A cysteine in a loop, followed by a lysine, three glycines and an arginine, marked this site on the putative adenylyltransferase/sulfurtransferase MoeZ from Pirellulaceae. The starting binder was a helical minibinder of 73 residues.

Target sequence: MLTWKTVSYSFIAATLFVVQSQAQDKPTHTKDTLNDVKENVKSGKAVIVDVREPAEWEAGHVAGAIHLPKSQLDDKAKLADLIKKLDKNKIIYTHCKGGGRALTCGELLKKEGYDVRPLKPGYQQLIDSGLEKAK

Starting binder: SSEEIDRVIRRLRAQLERMQQQPTSIEEIDRLLDEVNRALKRRDRSNPAQRKRLSSIKDDLEDLKDLRKYEQQ

This is the structural model for those sequences.
Amino acid sequence: MLTWKTVSYSFIAATLFVVQSQAQDKPTHTKDTLNDVKENVKSGKAVIVDVREPAEWEAGHVAGAIHLPKSQLDDKAKLADLIKKLDKNKIIYTHCKGGGRALTCGELLKKEGYDVRPLKPGYQQLIDSGLEKAK
Amino acid sequence: SSEEIDRVIRRLRAQLERMQQQPTSIEEIDRLLDEVNRALKRRDRSNPAQRKRLSSIKDDLEDLKDLRKYEQQ
């Protein structure tokens, strides 16, 4: 009984190794609702990271938020020290005013190993939803 | 004059709002950012309230730039 033909068919699996390493989806804002955000923050499962610049932060920010301005996160020399404020066991909700900076900073922090869920809503929408202003 | 700076701010805001409602190139956004940054550097030409409005336009342009960057990938 000649069986040499059946040995060669196991090589077909090798072509699958090349298929799916380069597909990259666009960054998107989280589907978590504002109620999900509030519950996760209230329970201690999540923290809000405000990536707005200092003038925006000083004009008003969410109570308990961590301030990591995009301009500082973009500085590779500062990044390692800045992220020491973050806890890898928590959900990170990045937010800004219009949602764009939240995406960019979110991608940067995801590369550092954090569970980041970028928010589309800005500061005023977060306050209007019931998150507290800092004093 | 203060009136002249207010007209510039209103024009910049109107341009930003138009850009938010339609496809806009990164180059167009950067040109407007350059104009806002130049206005902010000339602190002797504007009062604090005008500078806050310019800073708000800058922040909105930075957000728009990042949004358009990801939409155009």

Every structure here, and every gain, loss or tie in binding, was estimated by computation rather than measured.

The binder initially met the target through its third helix. Binder Asp60 and Asp63 formed salt bridges with target Lys97 and Arg101, respectively, while binder Asp59 sat against target Glu56. Further along, binder Asp66 and Leu67 touched target Gly100, and binder Tyr70 lay on target Pro27, Leu103 and Thr104. Each candidate was built from, and compared with, the best design so far, called the baseline.

## Candidate 1: positions 67 and 70

With tyrosine in place of Leu67 and isoleucine in place of Tyr70, the predicted complex was far tighter than with the starting binder. Leu67 had touched only target Gly100. The larger Tyr67 spread across target His29, Gly98, Gly99, Gly100 and Leu103, and hydrogen-bonded to Lys120 and the Gly98 backbone. Glycines leave their backbone exposed, which plausibly suited a flat ring with a polar tip.

Ile70 kept the old packing but lost a hydrogen bond to target Thr104, and binder Asp66 gained a salt bridge to target Lys70. The two substitutions, whose contributions could not be separated, entered the baseline together.

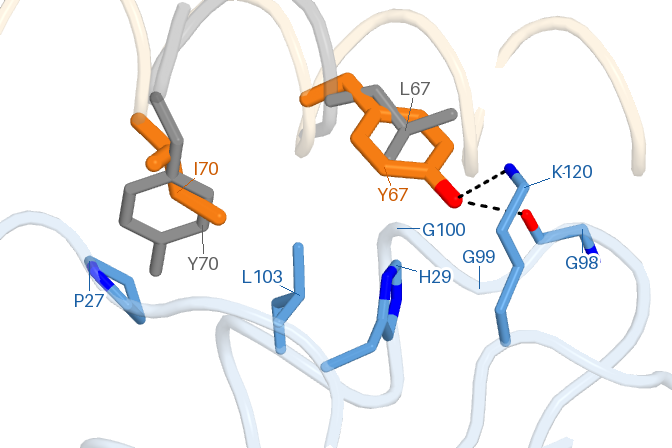
Tyrosine in place of Leu67 and isoleucine in place of Tyr70 near target Pro27, His29 and Lys120, with old side chains gray, new ones orange and target residues blue. In every panel, a dashed line is a polar contact in that particular model; the text follows the consensus of the predictions, so the two can differ.

## Candidate 2: positions 63 and 72

The computed affinity with isoleucine in place of Asp63 and glutamate in place of Gln72 trailed the baseline's by a wide margin. Asp63 had hydrogen-bonded to the backbone of target Gly98, Gly100 and Arg101 while pairing with the arginine's charge, none of which an isoleucine side chain can do. The variant had no reliable bound structure, but Gln72 had lacked a steady contact, making position 63 the likelier cause.

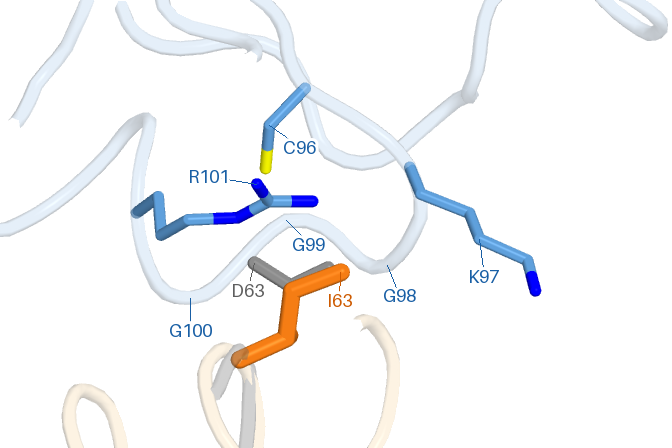
Isoleucine in place of Asp63, overlaid on the earlier pose beside target Cys96 through Arg101.

## Candidate 3: position 66

Isoleucine in place of Asp66 in the binder was expected to lower affinity. Ile66 still touched target Gly100 and Arg101, but lost the salt bridge to Lys70 and the hydrogen bond to Thr104. Binder Asp63 also lost its bond to target Gly98, and binder Asp59 and Asp60 lost packing. That spread suggested that a bulky, branched side chain here disturbed the seating of the helix.

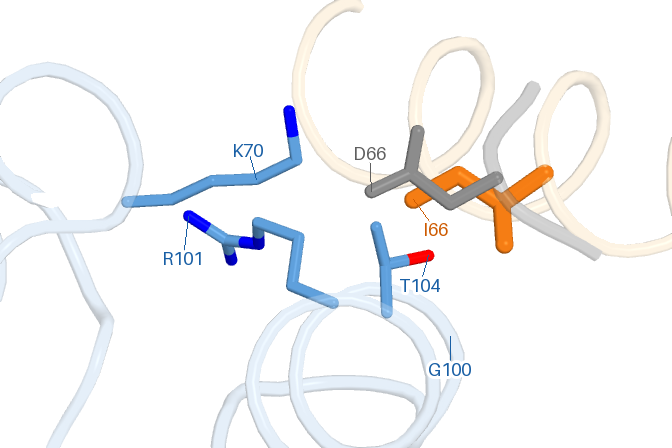
Isoleucine in place of Asp66, with target Lys70, Gly100, Arg101 and Thr104.

## Candidate 4: positions 56 and 63

The variant with arginine in place of Ser56 and serine in place of Asp63 was predicted to bind far less tightly than the baseline. Its placement on the target was uncertain. Serine was probably too short to reproduce the Asp63 hydrogen bonds, and it had no charge to offer target Arg101. Binder Ser56 had hydrogen-bonded to target Lys97, where an arginine may have added repulsion.

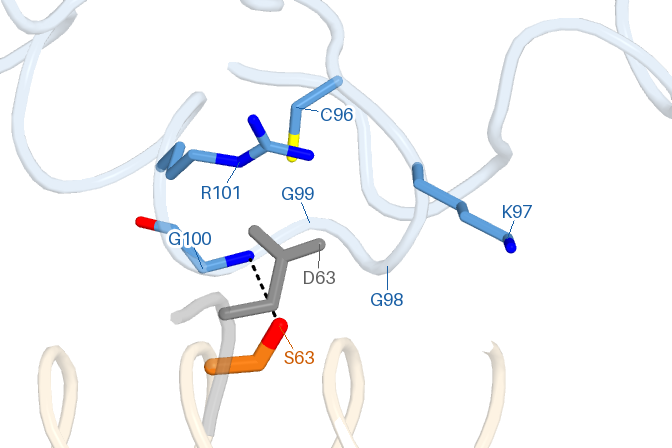
Serine in place of Asp63, beside target Cys96 through Arg101.

## Candidate 5: positions 66 and 67

With histidine in place of Asp66 and leucine in place of Tyr67, the modelled complex was far looser than the baseline's. No dependable pose emerged. Returning to leucine removed the ring and hydroxyl that had engaged the target's glycine stretch, while histidine put a bulky group where an acid had paired with target Lys70. Either could have contributed.

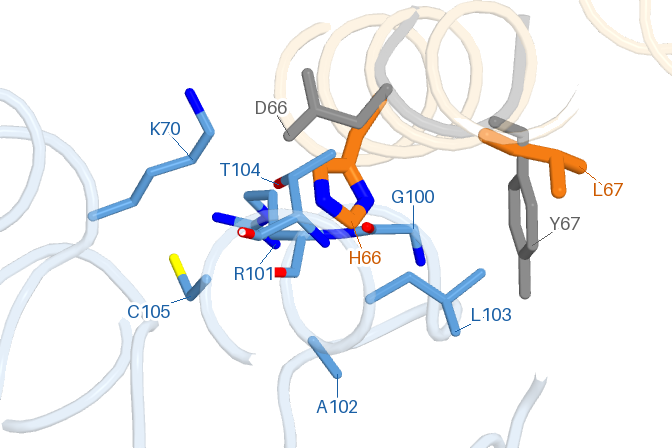
Histidine in place of Asp66 and leucine in place of Tyr67, overlaid on the earlier pose near target Lys70, Gly100 and Thr104.

## Candidate 6: positions 66 and 67

The predicted affinity conferred by glutamine in place of Asp66 and histidine in place of Tyr67 fell far below the baseline's. Both new residues can form hydrogen bonds, yet the binder could not be placed reliably. Histidine may have lacked the reach to span target His29 to Lys120, and glutamine added length while removing a charge.

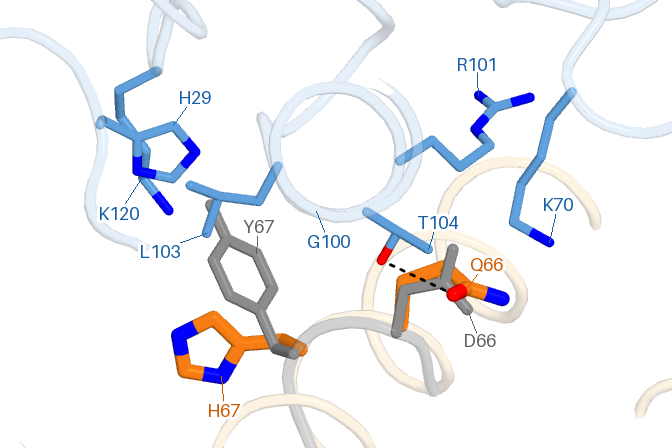
Glutamine in place of Asp66 and histidine in place of Tyr67, with target His29, Lys70, Gly100 and Lys120.

## Candidate 7: positions 62 and 71

Phenylalanine in place of Glu62 and arginine in place of Glu71 were expected to reduce affinity sharply. Glu62 had only grazed target Arg101, and Glu71 had made a backbone hydrogen bond with target Lys26. Those modest contacts did not explain so large a drop, and the new pose was uncertain. Losing two acids and adding a base near positive target residues was one possible cause.

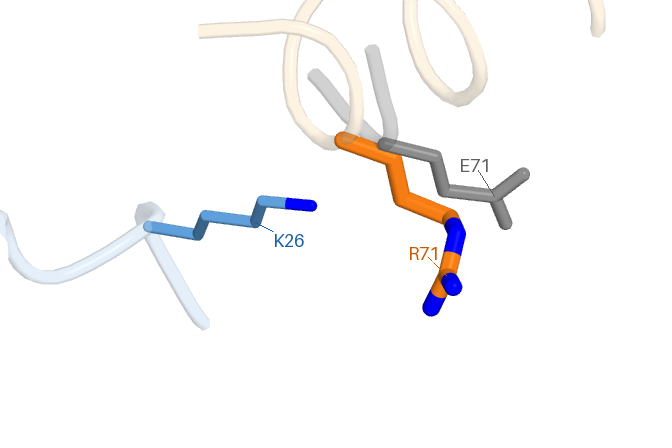
Arginine in place of Glu71, overlaid on the earlier pose beside target Lys26.

## Candidate 8: positions 60 and 66

The variant carrying glutamine in place of Asp60 and asparagine in place of Asp66 was predicted to bind much more weakly than the baseline. It lacked a trustworthy pose. The two acids had formed salt bridges with target Lys97 and Lys70, respectively, and neutralizing both at once probably removed attraction without supplying anything in return.

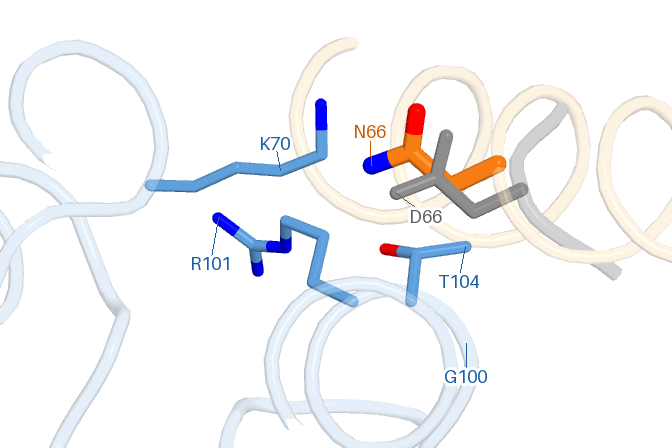
Asparagine in place of Asp66, overlaid on the earlier pose near target Lys70 and Thr104.

## Candidate 9: positions 67 and 71

With phenylalanine in place of Tyr67 and aspartate in place of Glu71, the computed complex was much looser than the baseline's. Phe67 covered the same target surface but, lacking the hydroxyl, made no hydrogen bond to Gly98 or Lys120. This hinted that ring packing alone was insufficient. However, position 71 also lost its bond to target Lys26, and binder Asp60 its packing against target Lys97, so the hydroxyl's share was unresolved.

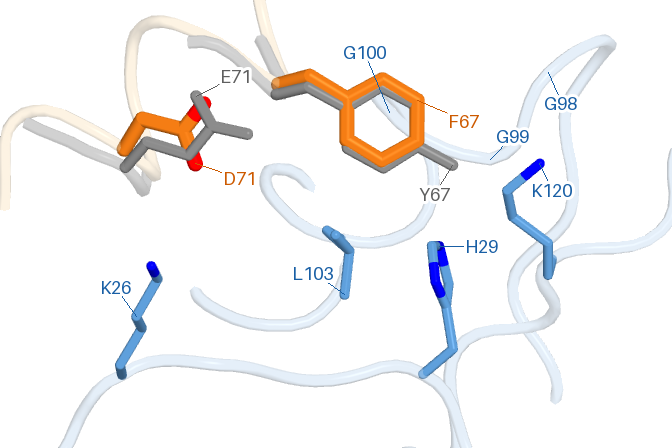
Phenylalanine in place of Tyr67 and aspartate in place of Glu71, with target Lys26, Gly98 and Lys120.

## Candidate 10: positions 67 and 71

The modelled affinity with phenylalanine in place of Tyr67 and lysine in place of Glu71 lagged far behind the baseline's. This time no bound arrangement was convincing. The hydroxyl was again missing, and a positive charge near target Lys26 may have compounded the loss.

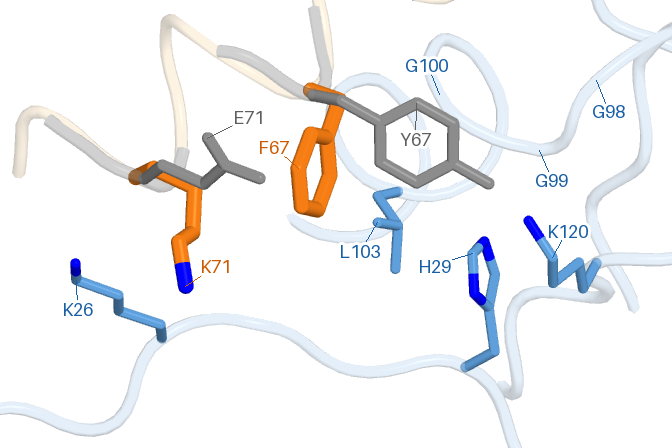
Phenylalanine in place of Tyr67 and lysine in place of Glu71, overlaid on the earlier pose near target Lys26, Gly98 and Lys120.

## Candidate 11: positions 8 and 52

Isoleucine in place of Val8 and glutamine in place of Lys52 were expected to leave affinity essentially intact. These positions, on the binder's first and third helices, made no steady target contact before or after. Neither substitution was kept, so Candidate 1 remained the baseline.

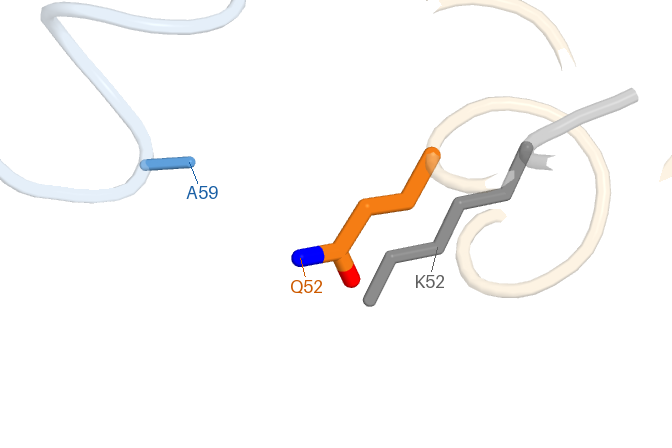
Glutamine in place of Lys52, with target Ala59.

## Candidate 12: positions 62 and 66

The variant with methionine in place of Glu62 and glycine in place of Asp66 was predicted to bind far more tightly than the baseline. Where Glu62 had merely brushed target Arg101, Met62 packed against both Arg101 and Glu53. A flexible, neutral side chain plausibly suited that mixed-charge patch better than an acid.

Gly66 only skimmed target Gly100 and Thr104, giving up the Lys70 salt bridge and the Thr104 hydrogen bond. Binder Tyr67 also lost its bond to target Lys120, so none of these links was indispensable. Glycine may have eased crowding, or methionine may have outweighed its cost. Both were carried into the new baseline.

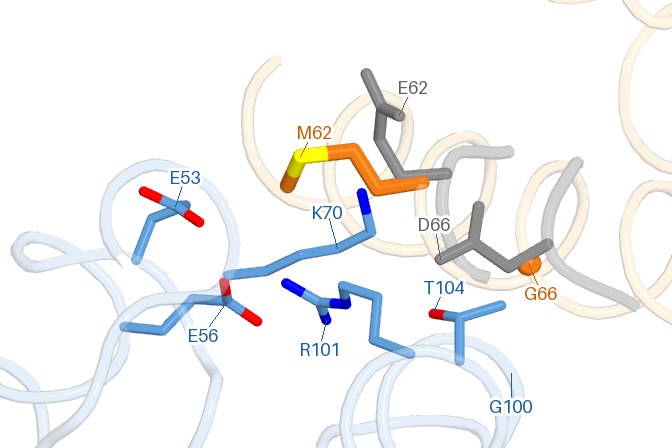
Methionine in place of Glu62 and glycine in place of Asp66, with target Glu53, Lys70, Gly100 and Arg101.

## Candidate 13: positions 63 and 73

With glutamate in place of Asp63 and tyrosine in place of Gln73, the predicted complex was far looser than the new baseline's. Its geometry was uncertain. Glutamate kept the charge but probably overshot the target's backbone hydrogen-bond donors. The binder's terminal Gln73 had bonded to target Lys26 and Glu107, so its replacement could also have mattered.

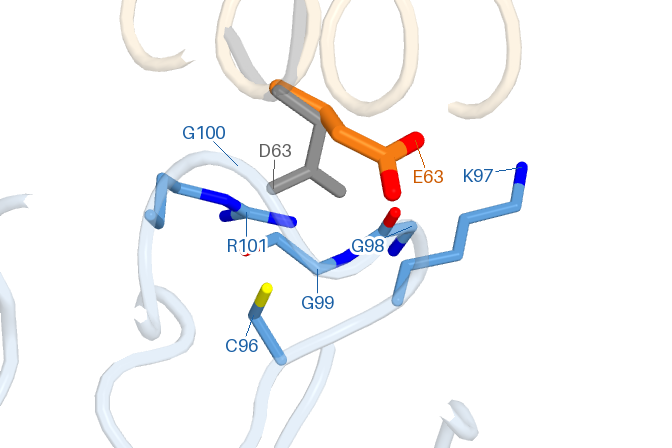
Glutamate in place of Asp63, overlaid on the earlier pose beside target Cys96 through Arg101.

## Candidate 14: position 45

The computed affinity conferred by leucine in place of Arg45 roughly equalled the baseline's. Neither residue made a lasting contact with the target from this binder loop, and the substitution was not retained.

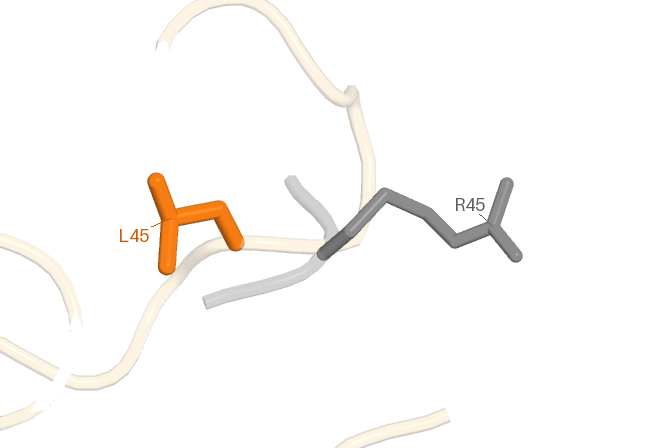
Leucine in place of Arg45, with no target residue close enough to draw.

## Candidate 15: position 63

Glutamate in place of Asp63, on its own, was expected to lower affinity greatly. One extra methylene was enough to leave the binder without a reliable pose. Negative charge alone therefore did not suffice, and the carboxylate apparently had to sit at just the right distance from the backbone of target Gly98, Gly100 and Arg101.

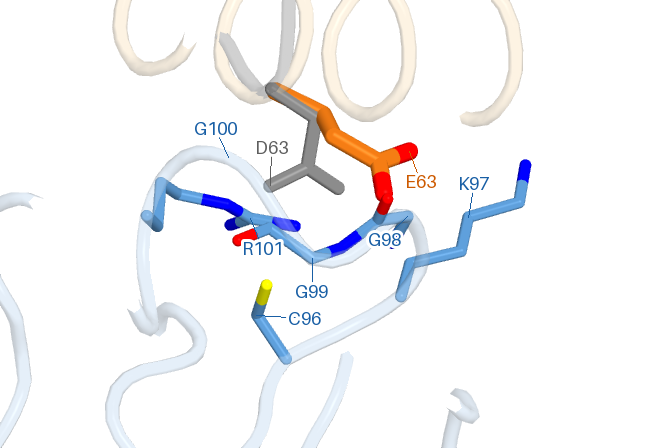
Glutamate in place of Asp63, superimposed on the earlier pose near target Gly98, Gly100 and Arg101.

## Candidate 16: positions 56 and 67

The variant bearing aspartate in place of Ser56 and histidine in place of Tyr67 was predicted to bind much less tightly than the baseline. His67 hydrogen-bonded to the backbone of target Gly98 and Gly100, but no longer packed against His29, Gly98 or Leu103. Asp56 hardly reached target Lys97, to which serine had hydrogen-bonded. The smaller ring's reduced coverage and that lost bond were both plausible causes.

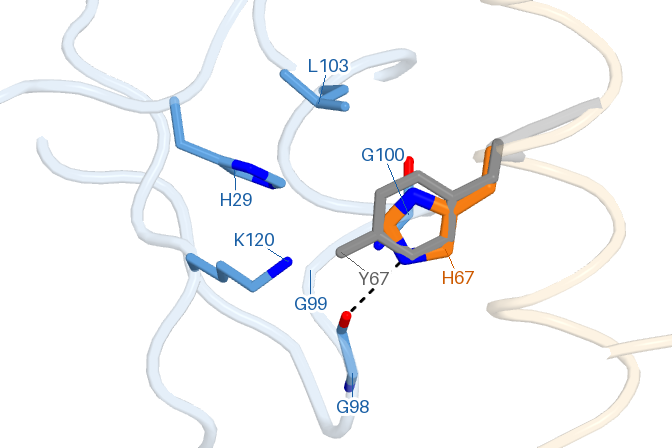
Histidine in place of Tyr67, with target His29, Gly98 through Gly100, Leu103 and Lys120.

## Candidate 17: positions 63 and 66

With glutamine in place of both Asp63 and Gly66, the modelled complex was far looser than the baseline's. The binder had no well-defined placement. Position 63 became longer and lost the charge that had paired with target Arg101, while added bulk at 66 may have crowded target Gly100 and Thr104.

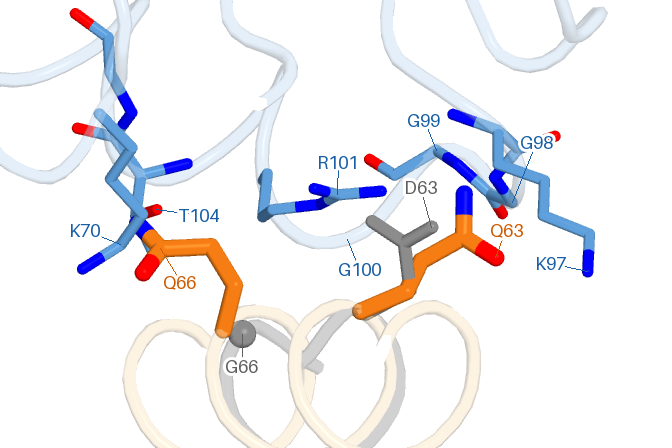
Glutamine in place of Asp63 and Gly66, overlaid on the earlier pose near target Lys70, Gly100, Arg101 and Thr104.

## Candidate 18: position 59

The predicted affinity conferred by glycine in place of Asp59 exceeded the baseline's. Asp59 had pressed a negative charge against target Glu56. Glycine removed that pairing, and its backbone hydrogen-bonded to target Arg101. Elsewhere, binder Asp60 regained packing against target Lys97, binder Met62 reached target Lys70, and binder Tyr67 recovered its bond to target Lys120.

Glycine usually costs a helix some stability, but relief of repulsion and a better fit seemingly outweighed that. This candidate became the baseline.

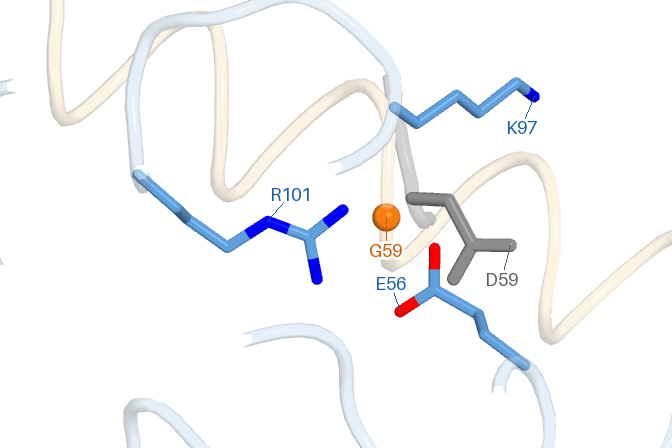
Glycine in place of Asp59, with target Glu56, Lys97 and Arg101.

## Candidate 19: position 63

Glutamine in place of Asp63 in the binder was expected to cut affinity steeply. No credible pose was found. A longer, neutral amide could not form the salt bridge with target Arg101 and probably fitted the adjoining backbone poorly, so Asp63 stayed.

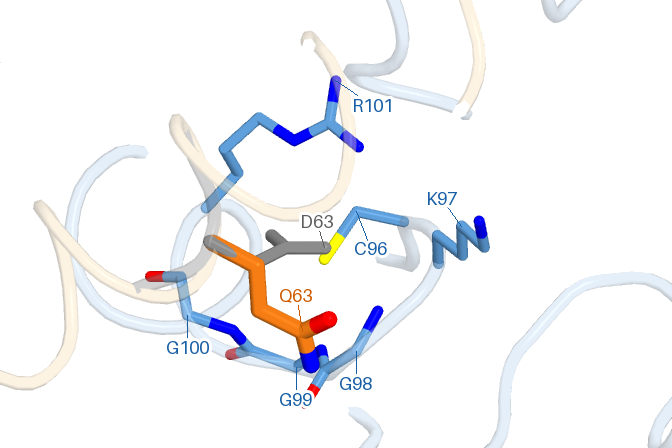
Glutamine in place of Asp63, overlaid on the earlier pose beside target Cys96 through Arg101.

## The resulting design and what the predictions favored

Candidate 18 was the best overall, with a confidently modelled interface and predicted binding far stronger than at the start. It carried Gly59, Met62, Gly66, Tyr67 and Ile70.

Final binder: SSEEIDRVIRRLRAQLERMQQQPTSIEEIDRLLDEVNRALKRRDRSNPAQRKRLSSIKGDLMDLKGYRKIEQQ

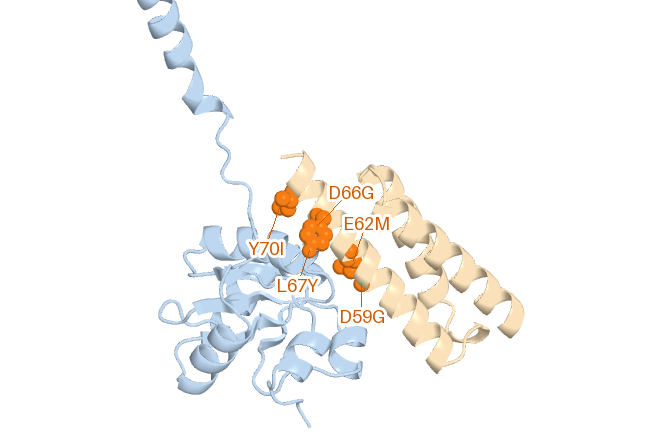
The whole final complex, with the target pale blue, the binder pale orange and side chains that differ from the start as orange spheres.

Above all, the predictions favored aspartate at binder position 63, where it engaged both the target's glycine-rich backbone and Arg101. They also favored tyrosine at 67, combining broad ring packing with a hydrogen bond to target Gly98, although that position was only ever changed alongside another. Nonpolar residues flanked this pair, with binder Met62 against target Glu53, Lys70 and Arg101, and binder Ile70 against target Lys26, Pro27, Leu103 and Thr104. Binder Ser56 and Asp60 supplied polar partners for target Lys97, and positions 59 and 66 were glycines in the best model.

The things to avoid, by these predictions, were replacing Asp63 even with glutamate, shrinking Tyr67 or removing its hydroxyl, adding bulk at 66, and placing an acid at 59 beside target Glu56.